The target is an SMI1/KNR4 family protein from Gammaproteobacteria.

Target sequence: MNFEEFSKLIAEKKRSNPIWFQLEGDAPSSKEEIYQLEANIDAQLPDEYRQFVTKFGSGYFAFSAVYSPNPDSNFPLEKTNFNNQGIRKNYIIFSENGSGDHYGFQVSEKKCSSGVFFWDHELEEWHRTEYSNLFAFLASTALNNNE

Starting nanobody, numbered sequentially rather than by an antibody scheme: QVQLQESGGGLVQAGGSLRLSCAASGSNIYILGFGWYRQAPGKEREFVAGIGRNGHTLYADSVKGRFTISRDNAKNTVYLQMNSLKPEDTAVYYCAVLVGALFFFFYNPQGLKEYWGQGTQVTVSS

A model of the two together, with the target as the first chain:
């Protein structure tokens, strides 16, 4: 899913199901905030992540959350990854499911790929998901009321 | 589990008024917001009005100025005051509630759940 398709989907869901967005997220991030975050985690985040937090903000997002460049967020990406070093290894954690599991981007040569991976806390392993990028992930998990 | 009880529907002449109520019940529920939706025969369900926990309201353009949403937090009840009713307002009206789980000092977004009432018929005659 590309940025334009995702942006249209958000606009549609906000019009058809506005009560899904009752938890206010963090303000949109500046390019400087994203650059500082990437320097601090020593990895380049996916383009879709940068596009998302710049346009839509971070933190709460309908039925999900996107970890934030803002260290004062309820969902700070940097602090969360620092506190989960034993889990993340070659991944950057960007979301969760509230059951002890995590979602992450795989890192190679200090660059994240767009594909979404899932940490299963029972198996203690990372697995590739069906989500080709952040937008596909959020379309399924945040902008859908199915559990 | 959350249960929703809708009431206040019925038959009314054009230009008339109705007041819908929807009471939410259940143990340890935390309501983030209510919504009213409607579905006319052969049409998709559409948003009518919503109210958040901070009292912020939102209305569909087709009902602005005629309908008023309100809530009573002590009773976990949402109301829809419908004035200047028109035949095109004829539909089944559904209440929806967004419920969260509070963990310490923030809501877990994956614990959000949306519940729906059974619907109440509103019929506006010419």

All structures and outcomes here are computed predictions, and real binding may differ.

Problem: Binder N108, in CDR3, only grazes target G98. What does N108W do?

Solution: The variant scores above the starting design and becomes the running best. The tryptophan lies against target E96 and G98, probably covering surface that the small asparagine leaves open.

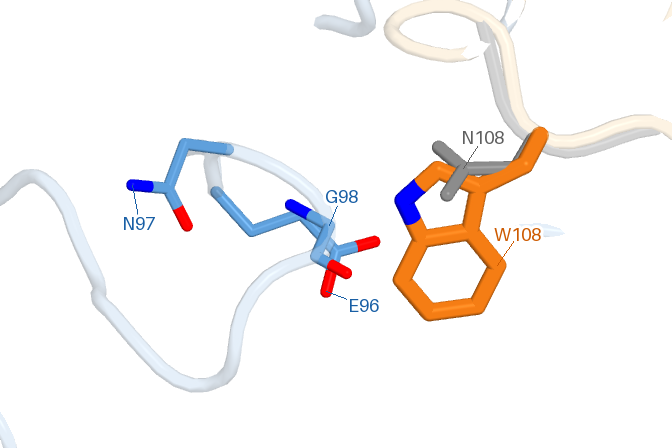
N108W near target E96, N97 and G98, with the old side chain gray, the new one orange and target residues blue. Throughout, dashed lines are the polar contacts of just the one model drawn; some don't hold up in repeat predictions, and the text doesn't count them.

Problem: Binder L112, in CDR3, rests against target L23 and F63. How does L112P fare?

Solution: It ranks far lower, and the model cannot place the binder reliably. Proline shortens the hydrophobic side chain and constrains the backbone, either of which could unsettle the loop.

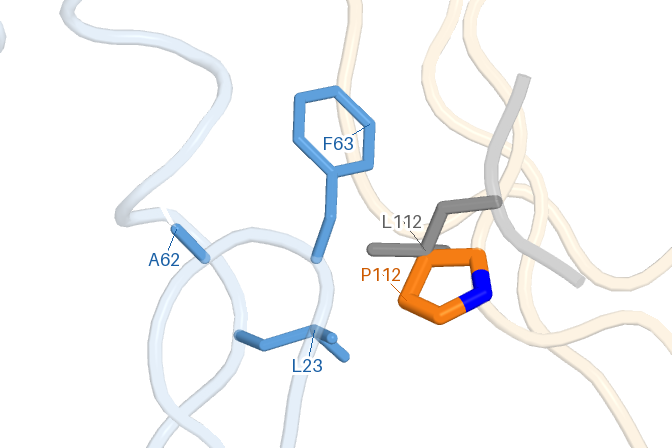
L112P beside target L23, A62 and F63.

Problem: In CDR3, binder Y107 touches target L23 and Y60 and hydrogen-bonds to Y60 through backbone. What follows from Y107R?

Solution: Predicted binding is greatly reduced. The arginine meets target F75 and forms a salt bridge with E96, while binder L98 loses target I19 and Q22, and binder F106 loses F75. The charge pair apparently cannot repay the lost packing.

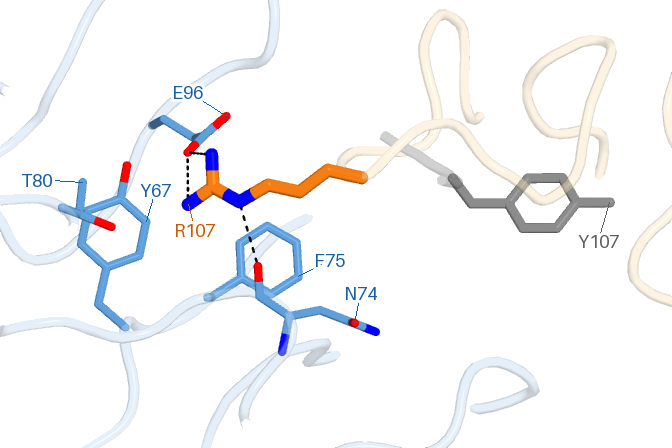
Y107R near target F75 and E96, with the old binder laid onto the new pose.

Problem: In CDR1, binder L32 contacts target Q22 and L23, and binder G35 brushes target I19. In CDR3, Q110 touches target N97 and hydrogen-bonds to the E96 backbone. What happens with L32D/G35S/Q110N?

Solution: The modelled interface deteriorates sharply. N110 keeps the hydrogen bond and S35 still only brushes I19. D32 makes a backbone hydrogen bond to Q22, but both it and binder L112 lose target L23. A charge beside that leucine may be costly, though the three mutations cannot be separated.

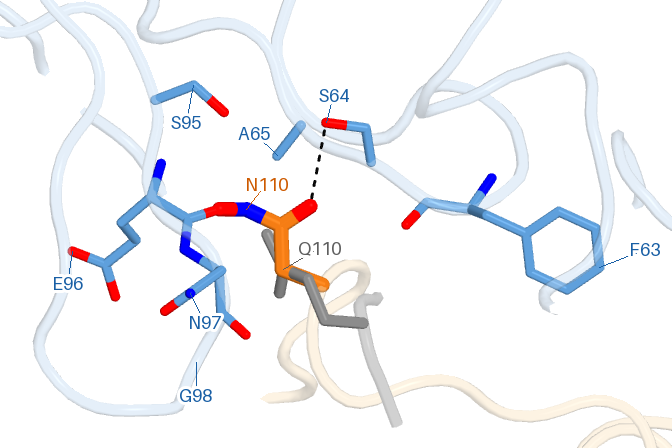
Q110N among target F63, S64, E96 and N97.

Problem: Binder G33, in CDR1, makes only glancing contact with target Q22. What is the effect of G33V?

Solution: It is predicted to stabilize the complex and is carried forward. Valine reaches target I19, Q22 and L23, plausibly filling a gap over this largely hydrophobic patch. Binder N54 also gains a hydrogen bond to target E24.

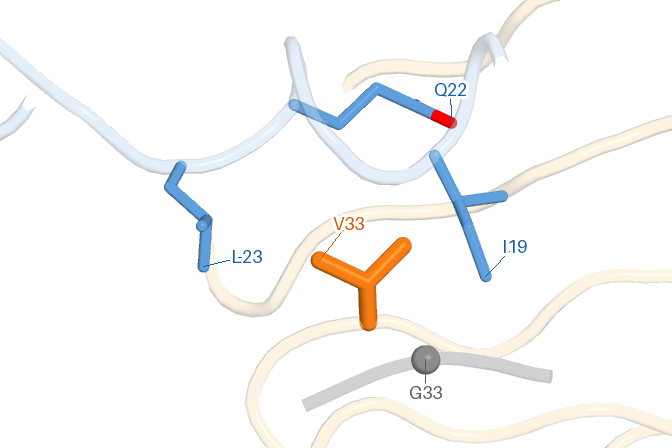
G33V with target I19, Q22 and L23.

Problem: Binder L98, in CDR3, sits among target I19, W20, L23 and F63. Where does L98E rank?

Solution: It falls far below the running best, with no dependable binding mode. Burying a carboxylate among these nonpolar side chains would probably cost it water without supplying a compensating partner.

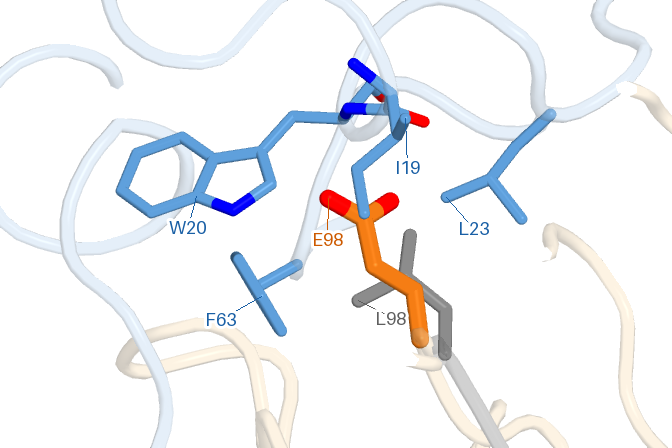
L98E near target I19, W20, L23 and F63, with the variant laid onto the earlier pose.

Problem: The same leucine's target neighbours include the aromatic W20 and F63. How does L98Y compare?

Solution: It scores far below the running best, and the binder's placement is again uncertain. Tyrosine's long, flat ring and hydroxyl may fit poorly in a space that suits a branched leucine.

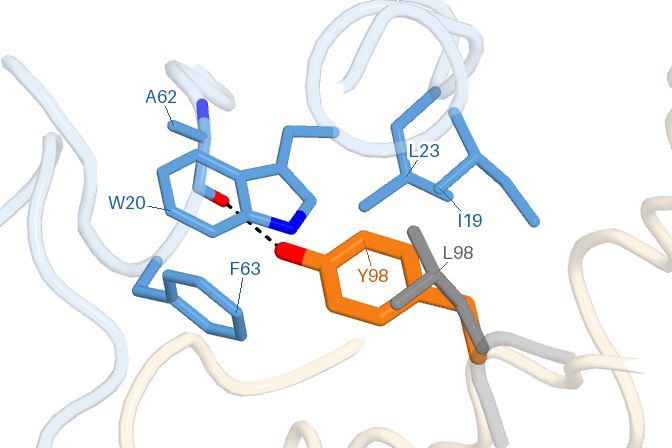
L98Y among target I19, W20, L23 and F63.

Problem: Binder G50, in CDR2, skims target I19 and Q22, L98 occupies its hydrophobic cluster, and F105, in CDR3, has no lasting target contact. What comes of G50F/L98N/F105M?

Solution: Predicted binding is much reduced, and no reliable complex emerges. A polar residue at 98 is a reasonable suspect given the earlier trials, but added bulk at 50 or the change at 105 could contribute.

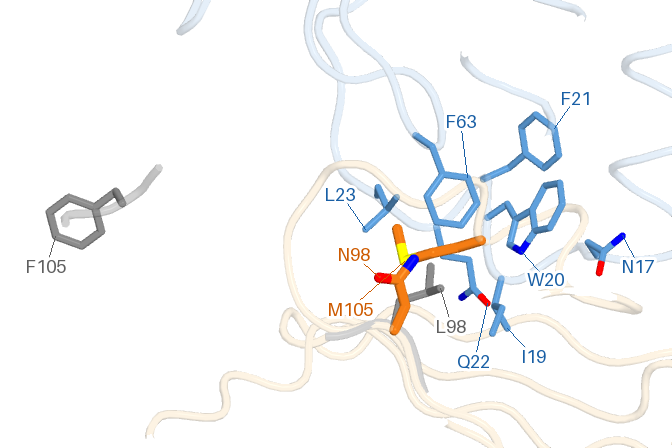
L98N and F105M with target I19, W20, L23 and F63, the variant laid onto the earlier pose.

Problem: Binder G35 grazes target I19, and L98 contacts I19, W20, L23 and F63. Binder L112 touches target L23 and F63 and has a backbone hydrogen bond to N146. What does G35I/L98W/L112Q do?

Solution: The variant ranks far lower and cannot be positioned with confidence. Crowding at 35 and 98 and added polarity at 112 are all possible causes, and none is isolated.

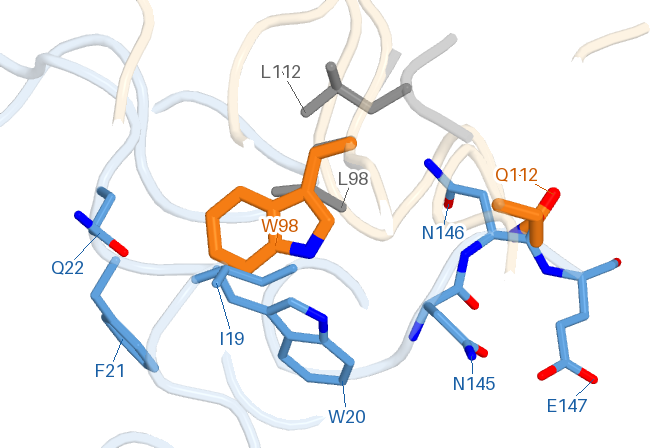
L98W and L112Q with target I19, W20 and N146, the variant laid onto the earlier pose.

Problem: Binder L32 touches target L23. In CDR3, F106 lies against target N74 and F75, and P109 against Y60, F63, S64 and A65. How does L32V/F106D/P109T fare?

Solution: It scores below the running best. V32 retains L23, but D106 has no persistent contact and T109 only skims the proline's former partners. Looser CDR3 packing is the likely cost, though it cannot be assigned to one mutation.

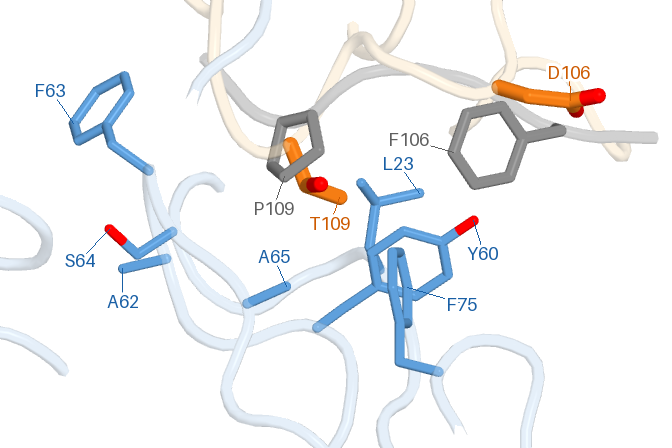
P109T and F106D near target Y60, F63, S64 and F75.

Problem: Binder L58, in CDR2, contacts target Q22. In CDR3, F103 has no regular target partner and G111 brushes target N146. What follows from L58F/F103P/G111R?

Solution: The modelled interface improves, and all three mutations are carried forward. F58 spreads across target P18, I19 and Q22, R111 hydrogen-bonds to the backbone of target G98, and P103 makes no steady contact. Binder Q110 gains a backbone-to-backbone hydrogen bond with target F63, while binder N54 loses target E24. Broader packing and the new bonds may both help, but the credit belongs to the set.

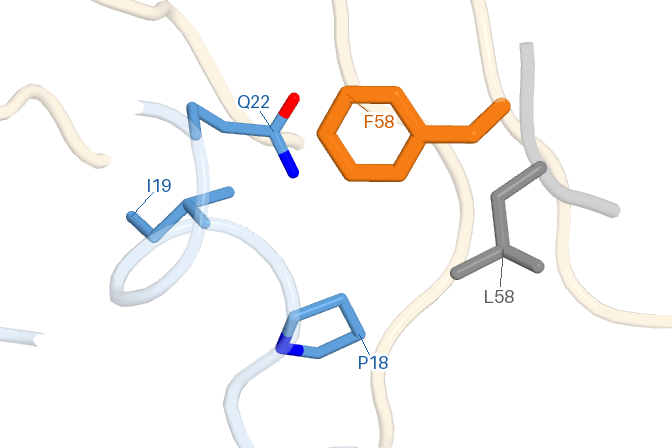
L58F with target P18, I19 and Q22.

Problem: In the new running best, binder L98 touches target I19, W20 and F63. What is the effect of L98F?

Solution: It is predicted to destabilize the complex greatly. Phenylalanine keeps those partners and adds target L23, but binder W108 loses target G98, P109 loses Y60, and Q110 loses its bond to F63. The site seems to need leucine's shape as well as its hydrophobicity.

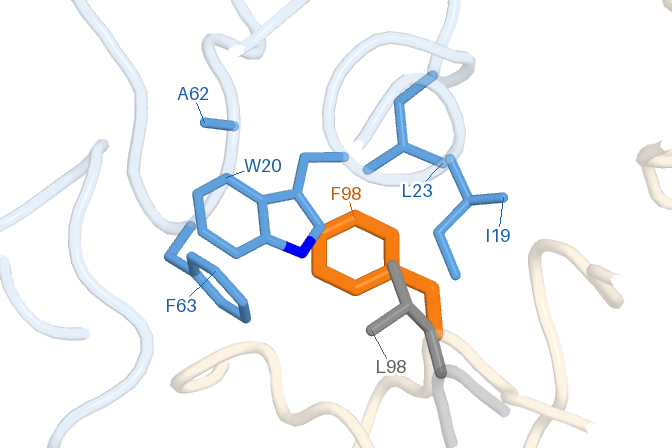
L98F among target I19, W20, L23 and F63.

Problem: Binder Q110 contacts target S64, E96 and N97 and hydrogen-bonds to the backbones of F63 and E96. Where does Q110P rank?

Solution: It ranks lower than the running best. Proline touches target S64, A65 and E96 but makes neither hydrogen bond. It has no backbone NH or side-chain amide to offer, which probably explains the decline.

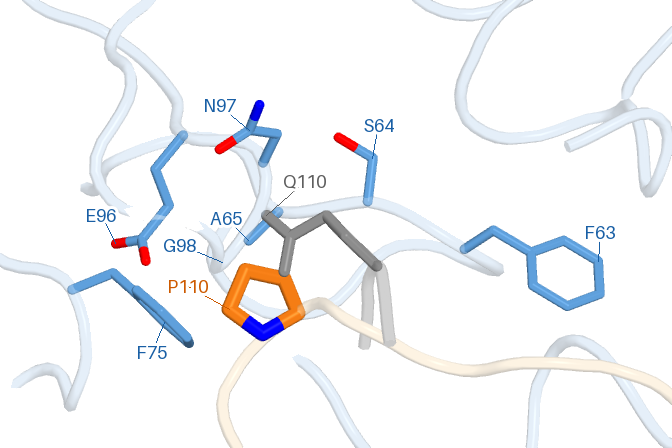
Q110P near target F63, S64, A65 and E96.

Problem: Binder K113, in CDR3, has no sustained contact with the target. What happens with K113Y?

Solution: Predicted binding is sharply reduced. The tyrosine just grazes target F63, the binder shifts, and its L98 loses target I19 and W20. The lysine's contacts do not explain this, so an indirect effect on loop shape is possible.

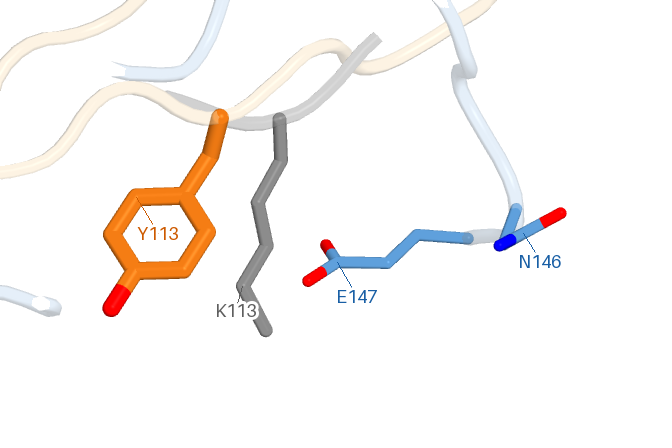
K113Y near target N146 and E147.

Problem: Binder E114, in CDR3, hydrogen-bonds to target W20 and N145. How does E114L compare?

Solution: It scores far below the running best. Leucine only brushes target I19, W20, N145 and E147, and binder L98 loses I19 and W20. Glutamate's hydrogen bonds, which a leucine side chain cannot make, likely hold this end of the loop in place.

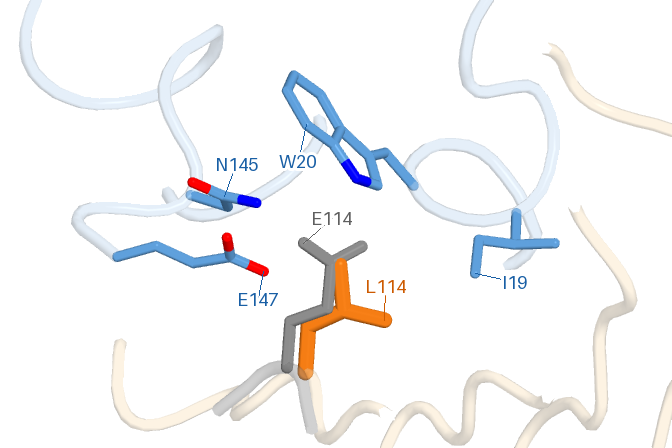
E114L with target I19, W20, N145 and E147.

Problem: Binder L112 now rests against target F63. What does L112Y do?

Solution: The modelled interface deteriorates greatly. Tyrosine reaches target L23, Y60 and F63, but the binder moves, and its W108, P109 and Q110 lose contacts with target G98, S64 and F63, respectively. As with proline here, departing from leucine's shape appears to disturb the loop.

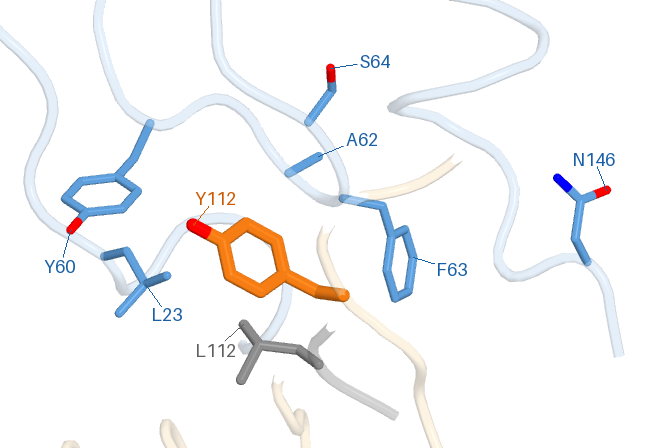
L112Y beside target L23, Y60 and F63.

Problem: Binder W108 hydrogen-bonds to target E96 and covers G98, while L102 and K113, also in CDR3, have no stable target contacts. What comes of L102P/W108S/K113Y?

Solution: The variant ranks far lower. S108 hardly reaches E96 and G98, P102 and Y113 engage nothing steadily, and binder L98 loses target I19 and W20. Removing the indole probably hurts, but K113Y alone already causes a large drop.

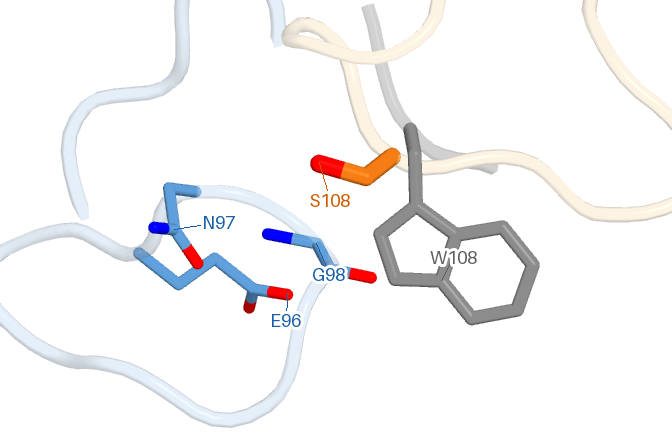
W108S near target E96, N97 and G98.

The best design overall carries G33V/L58F/F103P/N108W/G111R. It scores far above the start, and its interface is predicted with confidence.

Final sequence: QVQLQESGGGLVQAGGSLRLSCAASGSNIYILVFGWYRQAPGKEREFVAGIGRNGHTFYADSVKGRFTISRDNAKNTVYLQMNSLKPEDTAVYYCAVLVGALPFFFYWPQRLKEYWGQGTQVTVSS

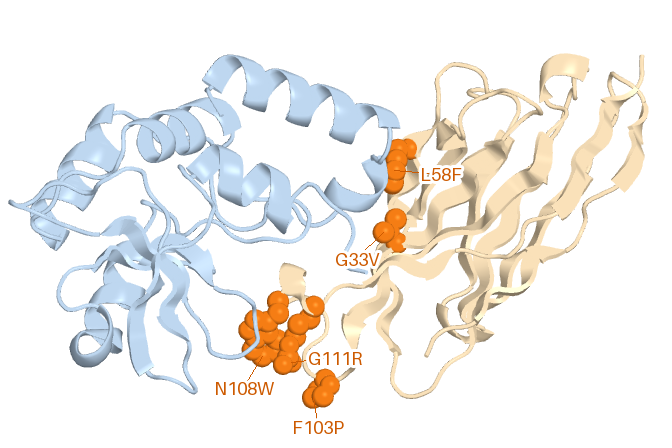
The final complex, with the target pale blue, the binder pale orange and side chains that differ from the start as orange spheres.

The predictions favor a binder that covers the target's hydrophobic P18, I19, W20, L23 and F63 with closely fitted side chains. Leucines at binder 98 and 112 carry the core, valine at 33 improves on glycine, and L32, framework F47 and F58 extend the coverage. Binder P109 fits against target Y60, F63 and S64.

Around this core, the predictions favor tryptophan at binder 108 against target E96 and G98, glutamine at 110 bonding to the F63 and E96 backbones, and glutamate at 114 bonding to W20 and N145. Binder F58, P103 and R111 are supported only as a group.

They disfavor charge or aromatic rings at binder 98, proline or tyrosine at 112, proline at 110, leucine at 114, and replacing Y107 with arginine or K113 with tyrosine. A side chain that gains local contacts can still lower predicted binding when the rest of CDR3 loses its fit.